Target, an ATP synthase F1 complex delta/epsilon subunit N-terminal domain-containing protein from unclassified Candidatus Omnitrophota: MSYQLQIITPQGKAYENQIEHAEVPAESGYFGVLSNHAPLLSSSAGGRLTLREKGGKTRVFSVGPGFFETRKNQAVLMTESFSEKN

Starting binder, a 119-residue nanobody: QVKLQESGGGLVQPGESLTLSCAVSVRFTDVYANGWYRQAPGKQREMVASINILGKITYLDSVKGRFTVSRDNTKNTVKLQMNSLKPEDTAIYYCNAMVRLDDEYDAYWGQGTQVTVSS

The site centers on a hydrophobic patch of target strand residues, including Ile8, Leu41, Phe67, Val76 and Met78. Around it lie the target's loop prolines Pro10 and Pro65 and its charged Glu27, Glu69, Arg71 and Glu80. The starting nanobody reaches this surface with all three binding loops (CDR1, CDR2 and CDR3) and part of its framework. Residues are numbered sequentially along each chain, not by an antibody scheme.

All structures and outcomes here come from a structural model, so they are plausible predictions that no experiment has verified.

## Candidate 1

Q: How does Thr58→Arg, in the binder's CDR2, compare with the starting design?

A: It is predicted to boost binding and becomes the running best. Threonine has no stable contact with the target. The longer, positive arginine rests against target Pro65 and forms a salt bridge with Glu80, which probably explains the gain.

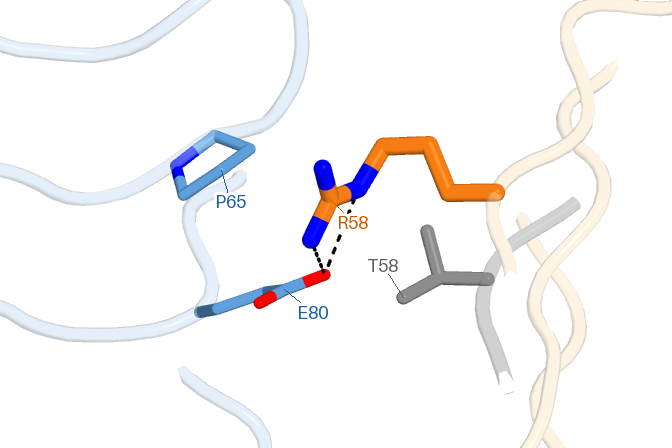
Thr58→Arg, with the old side chain gray, the new one orange, and target Pro65 and Glu80 blue. In every panel, a dashed line is a polar contact in that particular model; only those that persist from model to model count as bonds in the text.

## Candidate 2

Q: With Arg58 carried forward, what does Ala107→Gly do in CDR3?

A: Predicted affinity decreases, so alanine stays. Its methyl group sits against target Pro10, whereas glycine only grazes Ile8 and Met78. The pose shifts: binder Met98 gains target Val76, but binder Tyr32 loses its Glu69 hydrogen bond and Met78 contact, and Arg58 loses its salt bridge. The methyl may help hold the binder in position.

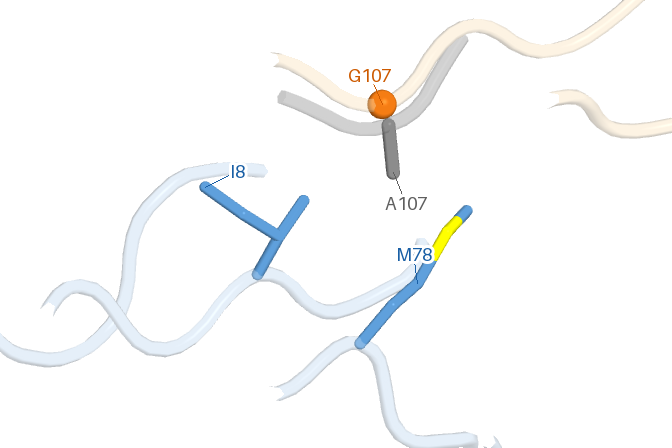
Ala107→Gly near target Ile8 and Met78, with the old binder overlaid on the new pose.

## Candidate 3

Q: How does Met98→Val, also in CDR3, fare?

A: It ranks worse than the running best. Methionine spans target Thr9, Pro10 and Met78, while valine keeps only Met78. Both are hydrophobic, so the missing quality is probably reach.

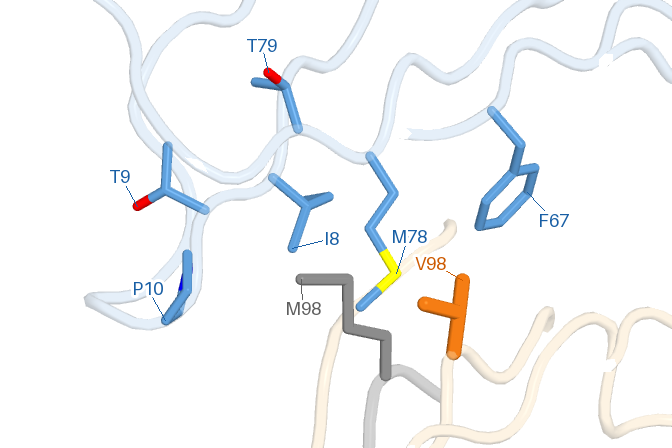
Met98→Val beside target Thr9, Pro10 and Met78.

## Candidate 4

Q: What follows from Asp103→His in CDR3?

A: Predicted affinity is about unchanged, and the swap is not kept. Aspartate forms a salt bridge with target Arg71, while histidine merely brushes Gln6. That charge pair seems dispensable, as can happen when water competes for the charged groups.

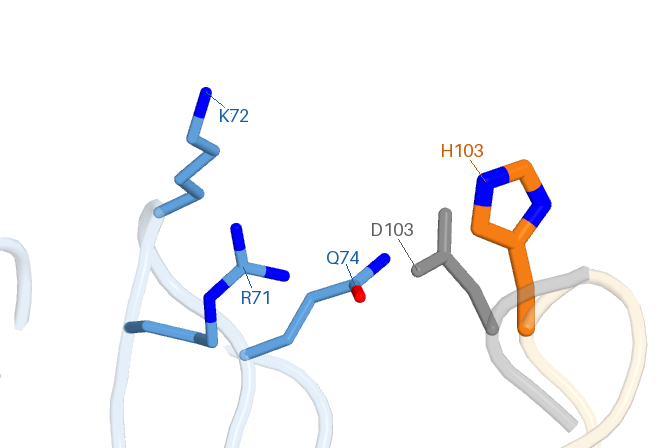
Asp103→His with target Arg71, Lys72 and Gln74.

## Candidate 5

Q: Where does Ile53→Leu in CDR2 rank?

A: It is roughly level with the running best, which retains isoleucine. Leucine turns a glancing contact with target Leu41 into a closer fit, but moving the branch of this hydrophobic side chain brings no clear predicted benefit.

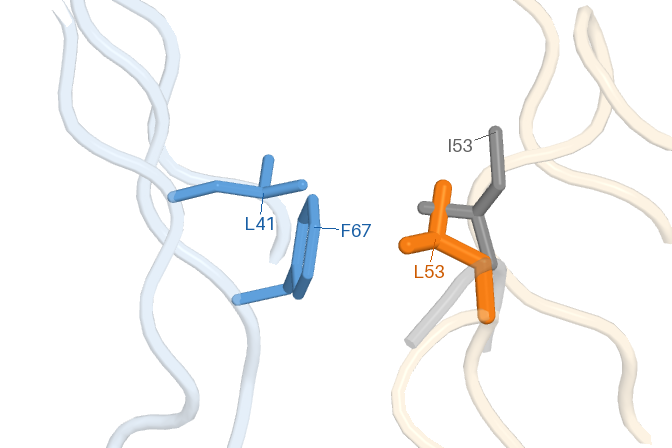
Ile53→Leu next to target Leu41 and Phe67.

## Candidate 6

Q: Asp106→Asn removes a negative charge from CDR3. What is the result?

A: The ranking hardly moves, and aspartate remains. It only skims target Ile8, Gly12 and Lys13, and asparagine makes no lasting contact. The position appears peripheral to the interface.

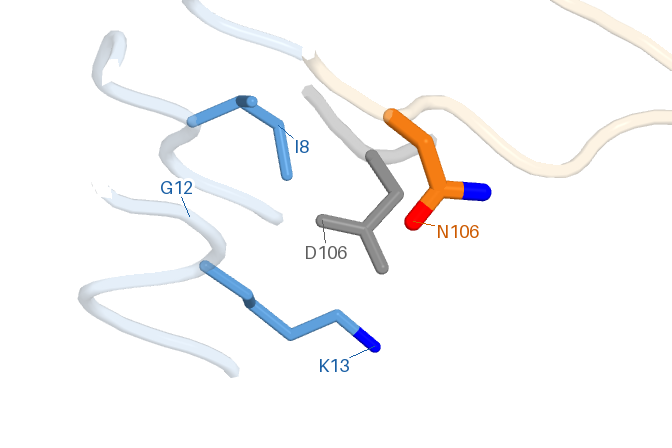
Asp106→Asn near target Ile8, Gly12 and Lys13.

## Candidate 7

Q: What does the calculation make of Tyr32→Met in CDR1?

A: It shows no real preference, so tyrosine stays. Tyrosine lies against target Phe67, Glu69 and Met78 and hydrogen-bonds to Glu69. Methionine gives up Glu69, keeps the other two and adds Leu41. The new hydrophobic contact may offset the lost bond.

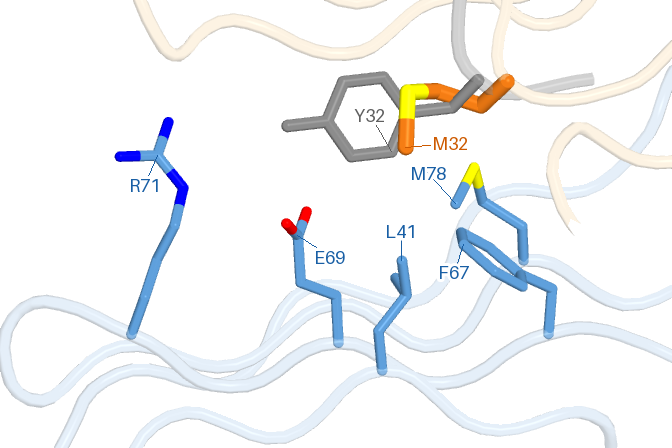
Tyr32→Met among target Leu41, Phe67, Glu69 and Met78.

## Candidate 8

Q: How does Tyr105→Asp in CDR3 affect the design?

A: The swap is predicted to diminish binding and is dropped. Tyrosine covers target Ile8, Val76 and Met78 and hydrogen-bonds to Glu69, while aspartate makes only faint contacts. Binder Arg100 gains target Val76, but binder Asp103 loses its bridge to Arg71. A short, charged side chain probably suits this hydrophobic patch poorly, especially with acidic Glu69 nearby.

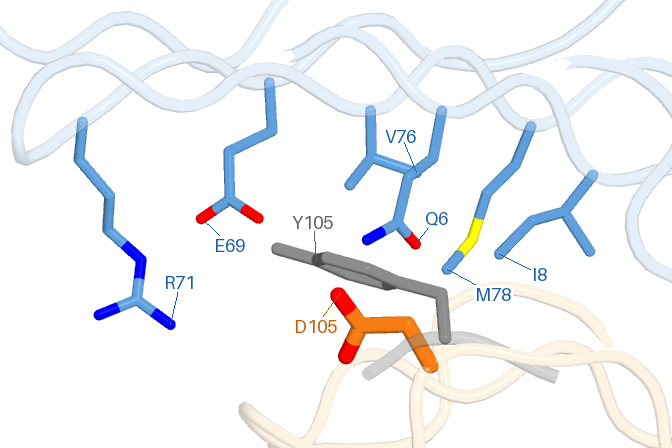
Tyr105→Asp facing target Ile8, Glu69, Val76 and Met78.

## Candidate 9

Q: What happens with Ala33→Ile in CDR1?

A: Predicted affinity increases greatly, and Ile33 joins Arg58 in the running best. Alanine scarcely reaches target Phe67, whereas isoleucine settles against Gly66, Phe67 and Met78. The larger side chain likely fills unused space and buries more of the hydrophobic center of the site.

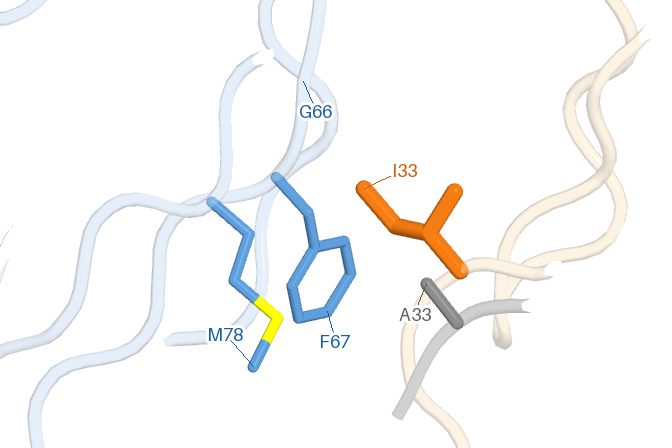
Ala33→Ile beside target Gly66, Phe67 and Met78.

## Candidate 10

Q: Asn52→Asp adds a negative charge to CDR2. How does it rank?

A: It ranks better, and Asp52 is carried forward. Both residues hydrogen-bond to target Ser43 and touch Phe67, so their own contacts do not explain the gain. Elsewhere, binder Tyr37 now meets and hydrogen-bonds to target Glu80, and binder Lys56 meets Ser43. Binder Ile33 loses target Met78, and Arg58 loses its bridge to Glu80. The benefit may come from this rearrangement.

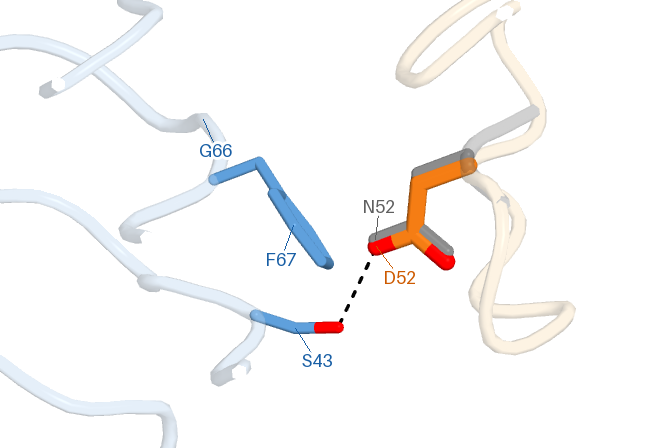
Asn52→Asp with target Ser43, Gly66 and Phe67.

## Candidate 11

Q: What is the effect of Tyr32→Trp in CDR1?

A: The calculation disfavors it. Tryptophan keeps tyrosine's contacts with target Phe67, Glu69 and Met78 and adds Leu41, but loses the hydrogen bond to Glu69, which now pairs with binder Arg100. Methionine lost that bond without penalty in an earlier running best, so the bulk or rigid shape of tryptophan may be the difficulty.

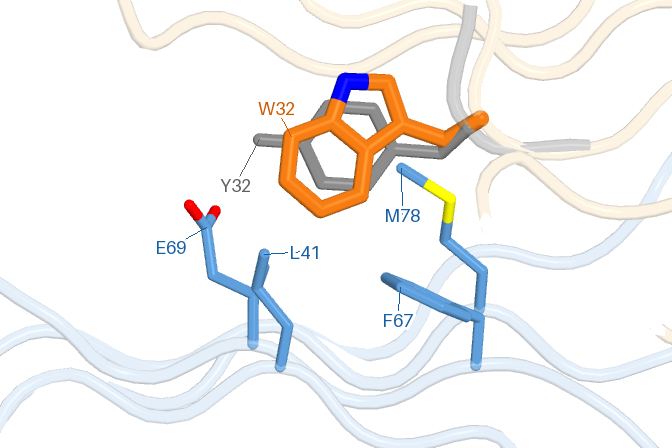
Tyr32→Trp among target Leu41, Phe67, Glu69 and Met78.

## Candidate 12

Q: How does Arg58→Phe in CDR2 compare with the running best?

A: It ranks worse. In the running best, arginine forms a salt bridge with target Glu27, hydrogen-bonds to the Ser44 backbone and leans on Pro65. Phenylalanine touches Ala45 and Pro65 but can make neither polar interaction, the likely cost. Binder Ile33 also regains target Met78, while binder Leu54 loses Ser42.

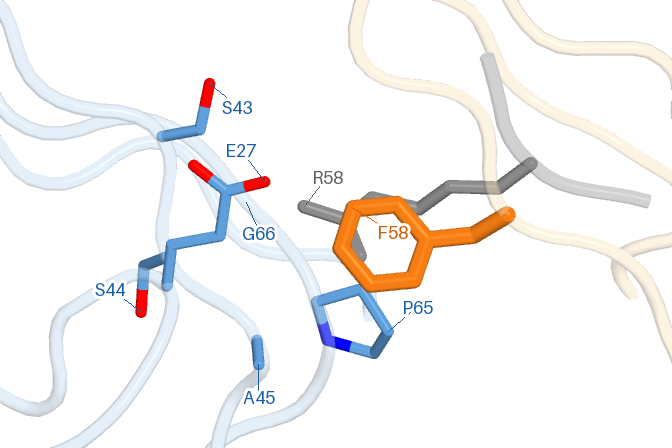
Arg58→Phe near target Glu27, Ser44, Ala45 and Pro65.

## Candidate 13

Q: What does Asn96→Arg do in CDR3?

A: Predicted affinity decreases, so asparagine stays. It only brushes target Pro10, whereas arginine sits against Pro10 and hydrogen-bonds to the Thr9 backbone. However, binder Met98 trades target Thr9 and Pro10 for Ile8, binder Ile33 trades Gly66 for Met78, and binder Arg100 pairs with Glu69. Arginine may win its contacts by displacing a useful neighbor, Met98.

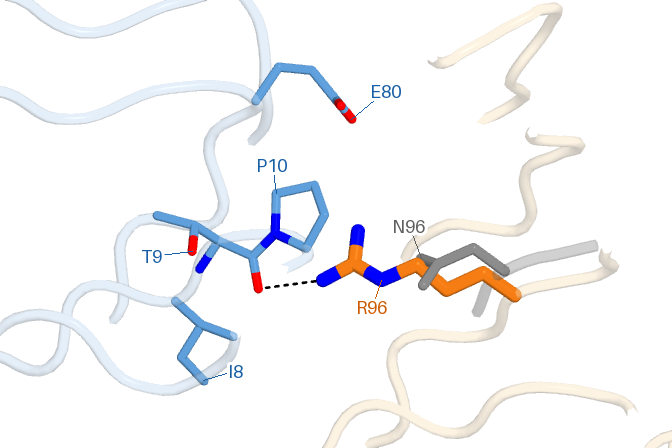
Asn96→Arg beside target Ile8, Thr9, Pro10 and Glu80.

## Candidate 14

Q: Arg58→Lys exchanges one positive CDR2 side chain for another. How does it fare?

A: It is strongly disfavored by the calculation. Lysine keeps the salt bridge to target Glu27 and the Pro65 contact, but not the hydrogen bond to the Ser44 backbone. Binder Tyr37 also loses its hold on target Glu80. Charge alone seems insufficient, though the contacts do not explain why lysine fares worse than phenylalanine.

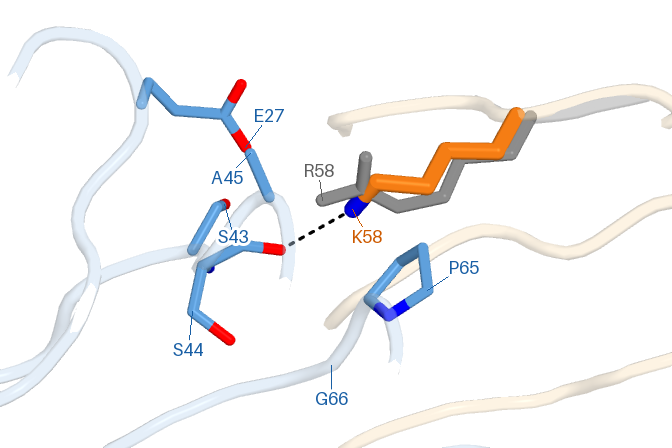
Arg58→Lys with target Glu27, Ser44 and Pro65.

## Candidate 15

Q: What comes of Tyr105→Asn in CDR3?

A: Predicted binding stays about the same, and tyrosine is retained. Asparagine preserves the contacts with target Ile8, Val76 and Met78, and hydrogen-bonds to Gln6 instead of Glu69. Binder Ile33 gains target Met78, and binder Arg100 bridges to Glu69. Since asparagine and aspartate are similar in size, aspartate's earlier penalty probably reflects its charge more than the missing ring.

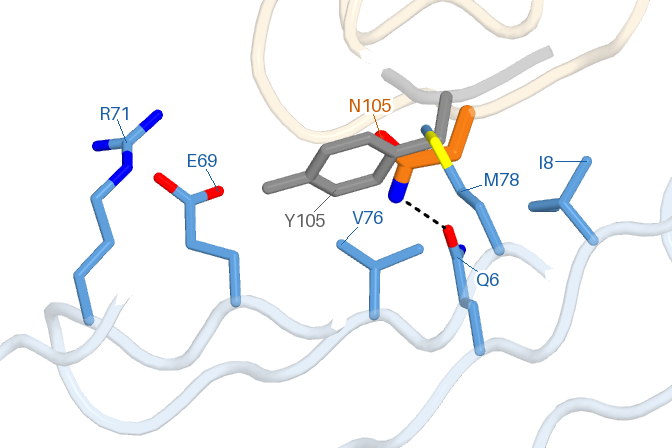
Tyr105→Asn facing target Gln6, Ile8, Glu69, Val76 and Met78.

## Candidate 16

Q: What is predicted for Arg58→Ile in CDR2?

A: It is predicted to diminish binding. Isoleucine still rests on target Pro65, but its hydrocarbon side chain cannot replace arginine's bonds to Glu27 and Ser44. As with phenylalanine, nonpolar contact appears to supply only part of what this position can offer.

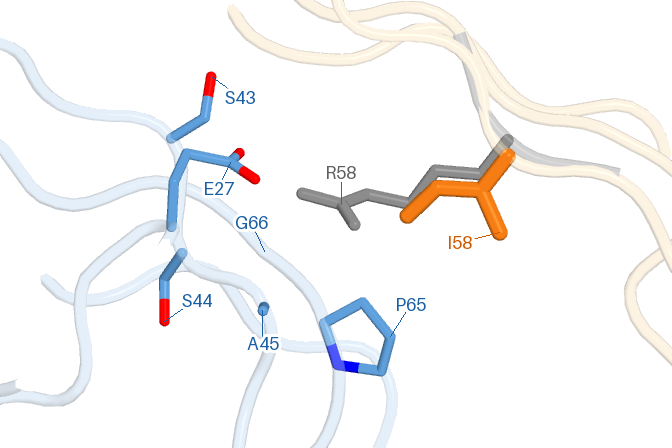
Arg58→Ile near target Glu27, Ser44 and Pro65.

## Candidate 17

Q: Arg58→Asn places a neutral, polar side chain in CDR2. Where does it rank?

A: It ranks worse, leaving arginine in place. Asparagine keeps target Pro65 but bonds to neither Glu27 nor Ser44, perhaps because it is too short. Binder Tyr37 loses target Glu80, and new contacts from binder Tyr32 to Leu41 and Ile33 to Met78 apparently do not compensate.

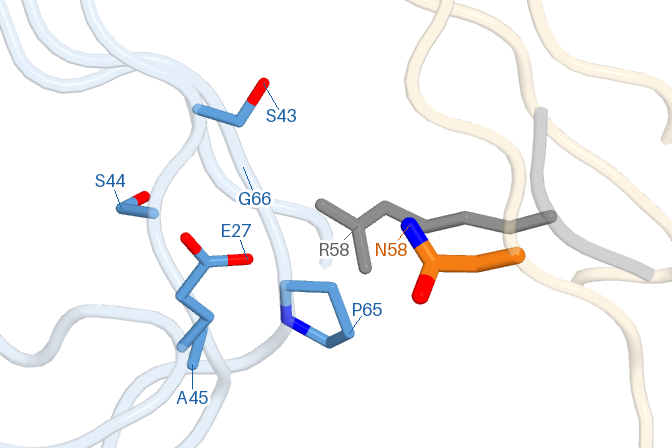
Arg58→Asn beside target Glu27, Ser44 and Pro65.

## Candidate 18

Q: How does the design respond to Leu54→Arg in CDR2?

A: Its predicted affinity decreases, so leucine stays. Leucine nestles against target Leu41, Ser42 and Phe67. Arginine keeps that close fit only with Phe67, though it hydrogen-bonds to the Leu41 backbone. Binder Ile33 and Arg100 gain target Met78 and Glu69 respectively, yet leucine's nonpolar fit seems to be worth more.

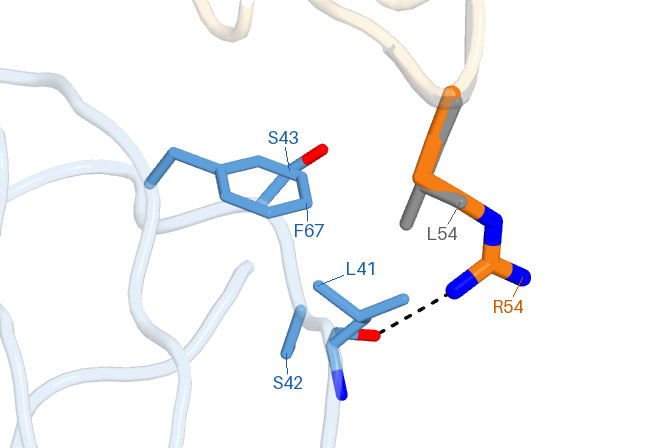
Leu54→Arg with target Leu41, Ser42 and Phe67.

## Candidate 19

Q: What does Leu54→Asp do at the same CDR2 position?

A: It ranks far worse than the running best. Aspartate retains only target Phe67. Binder Asp52 loses its hydrogen bond to Ser43 and binder Tyr37 lets go of Glu80, although binder Ser50 now bonds to Glu80 and Asn96 meets Pro10. A negative charge beside both a hydrophobic surface and Asp52 may be doubly costly.

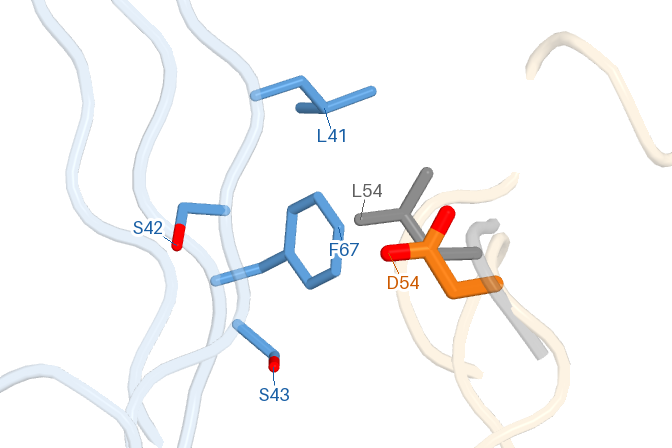
Leu54→Asp near target Leu41, Ser42, Ser43 and Phe67.

## The resulting design

The overall best carries Ala33→Ile/Asn52→Asp/Thr58→Arg. It ranks far better than the starting design, and its interface is predicted with confidence.

Final binder: QVKLQESGGGLVQPGESLTLSCAVSVRFTDVYINGWYRQAPGKQREMVASIDILGKIRYLDSVKGRFTVSRDNTKNTVKLQMNSLKPEDTAIYYCNAMVRLDDEYDAYWGQGTQVTVSS

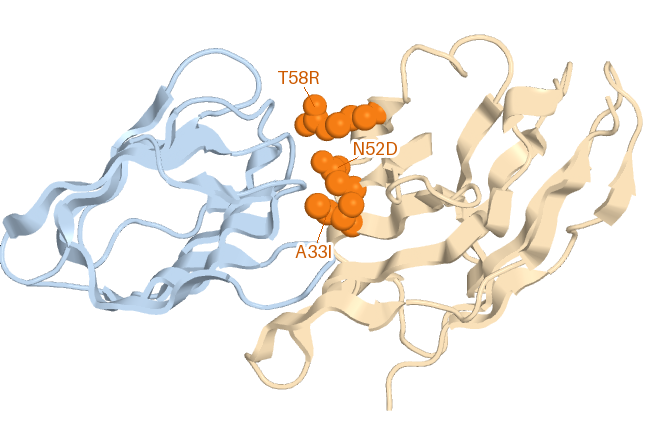
The whole final complex, with the target pale blue, the binder pale orange and the side chains that differ from the start as orange spheres.

## What this target wants from a binder

The predictions favor well-fitted hydrophobic side chains over the target's Phe67, Met78, Leu41 and Pro10. On the binder, that means isoleucine over alanine at 33, leucine at 54, the reach of methionine at 98 and alanine's methyl at 107. Tyrosine serves at 32 and 105, with methionine and asparagine respectively ranking about as well. Framework Tyr37 and Trp109 also contact target Pro10, but no swap tests them.

At the polar rim, the calculation prefers aspartate at binder position 52, beside target Ser43. At 58 it prefers arginine, which alone among the residues tried combines a Glu27 salt bridge, a Ser44 backbone hydrogen bond and contact with Pro65. Binder positions 53, 103 and 106 each tolerate the one swap tried.

The predictions argue against arginine or aspartate at binder position 54, aspartate at 105, tryptophan at 32, arginine at 96, shortening 98 or 107, and replacing Arg58, even with lysine.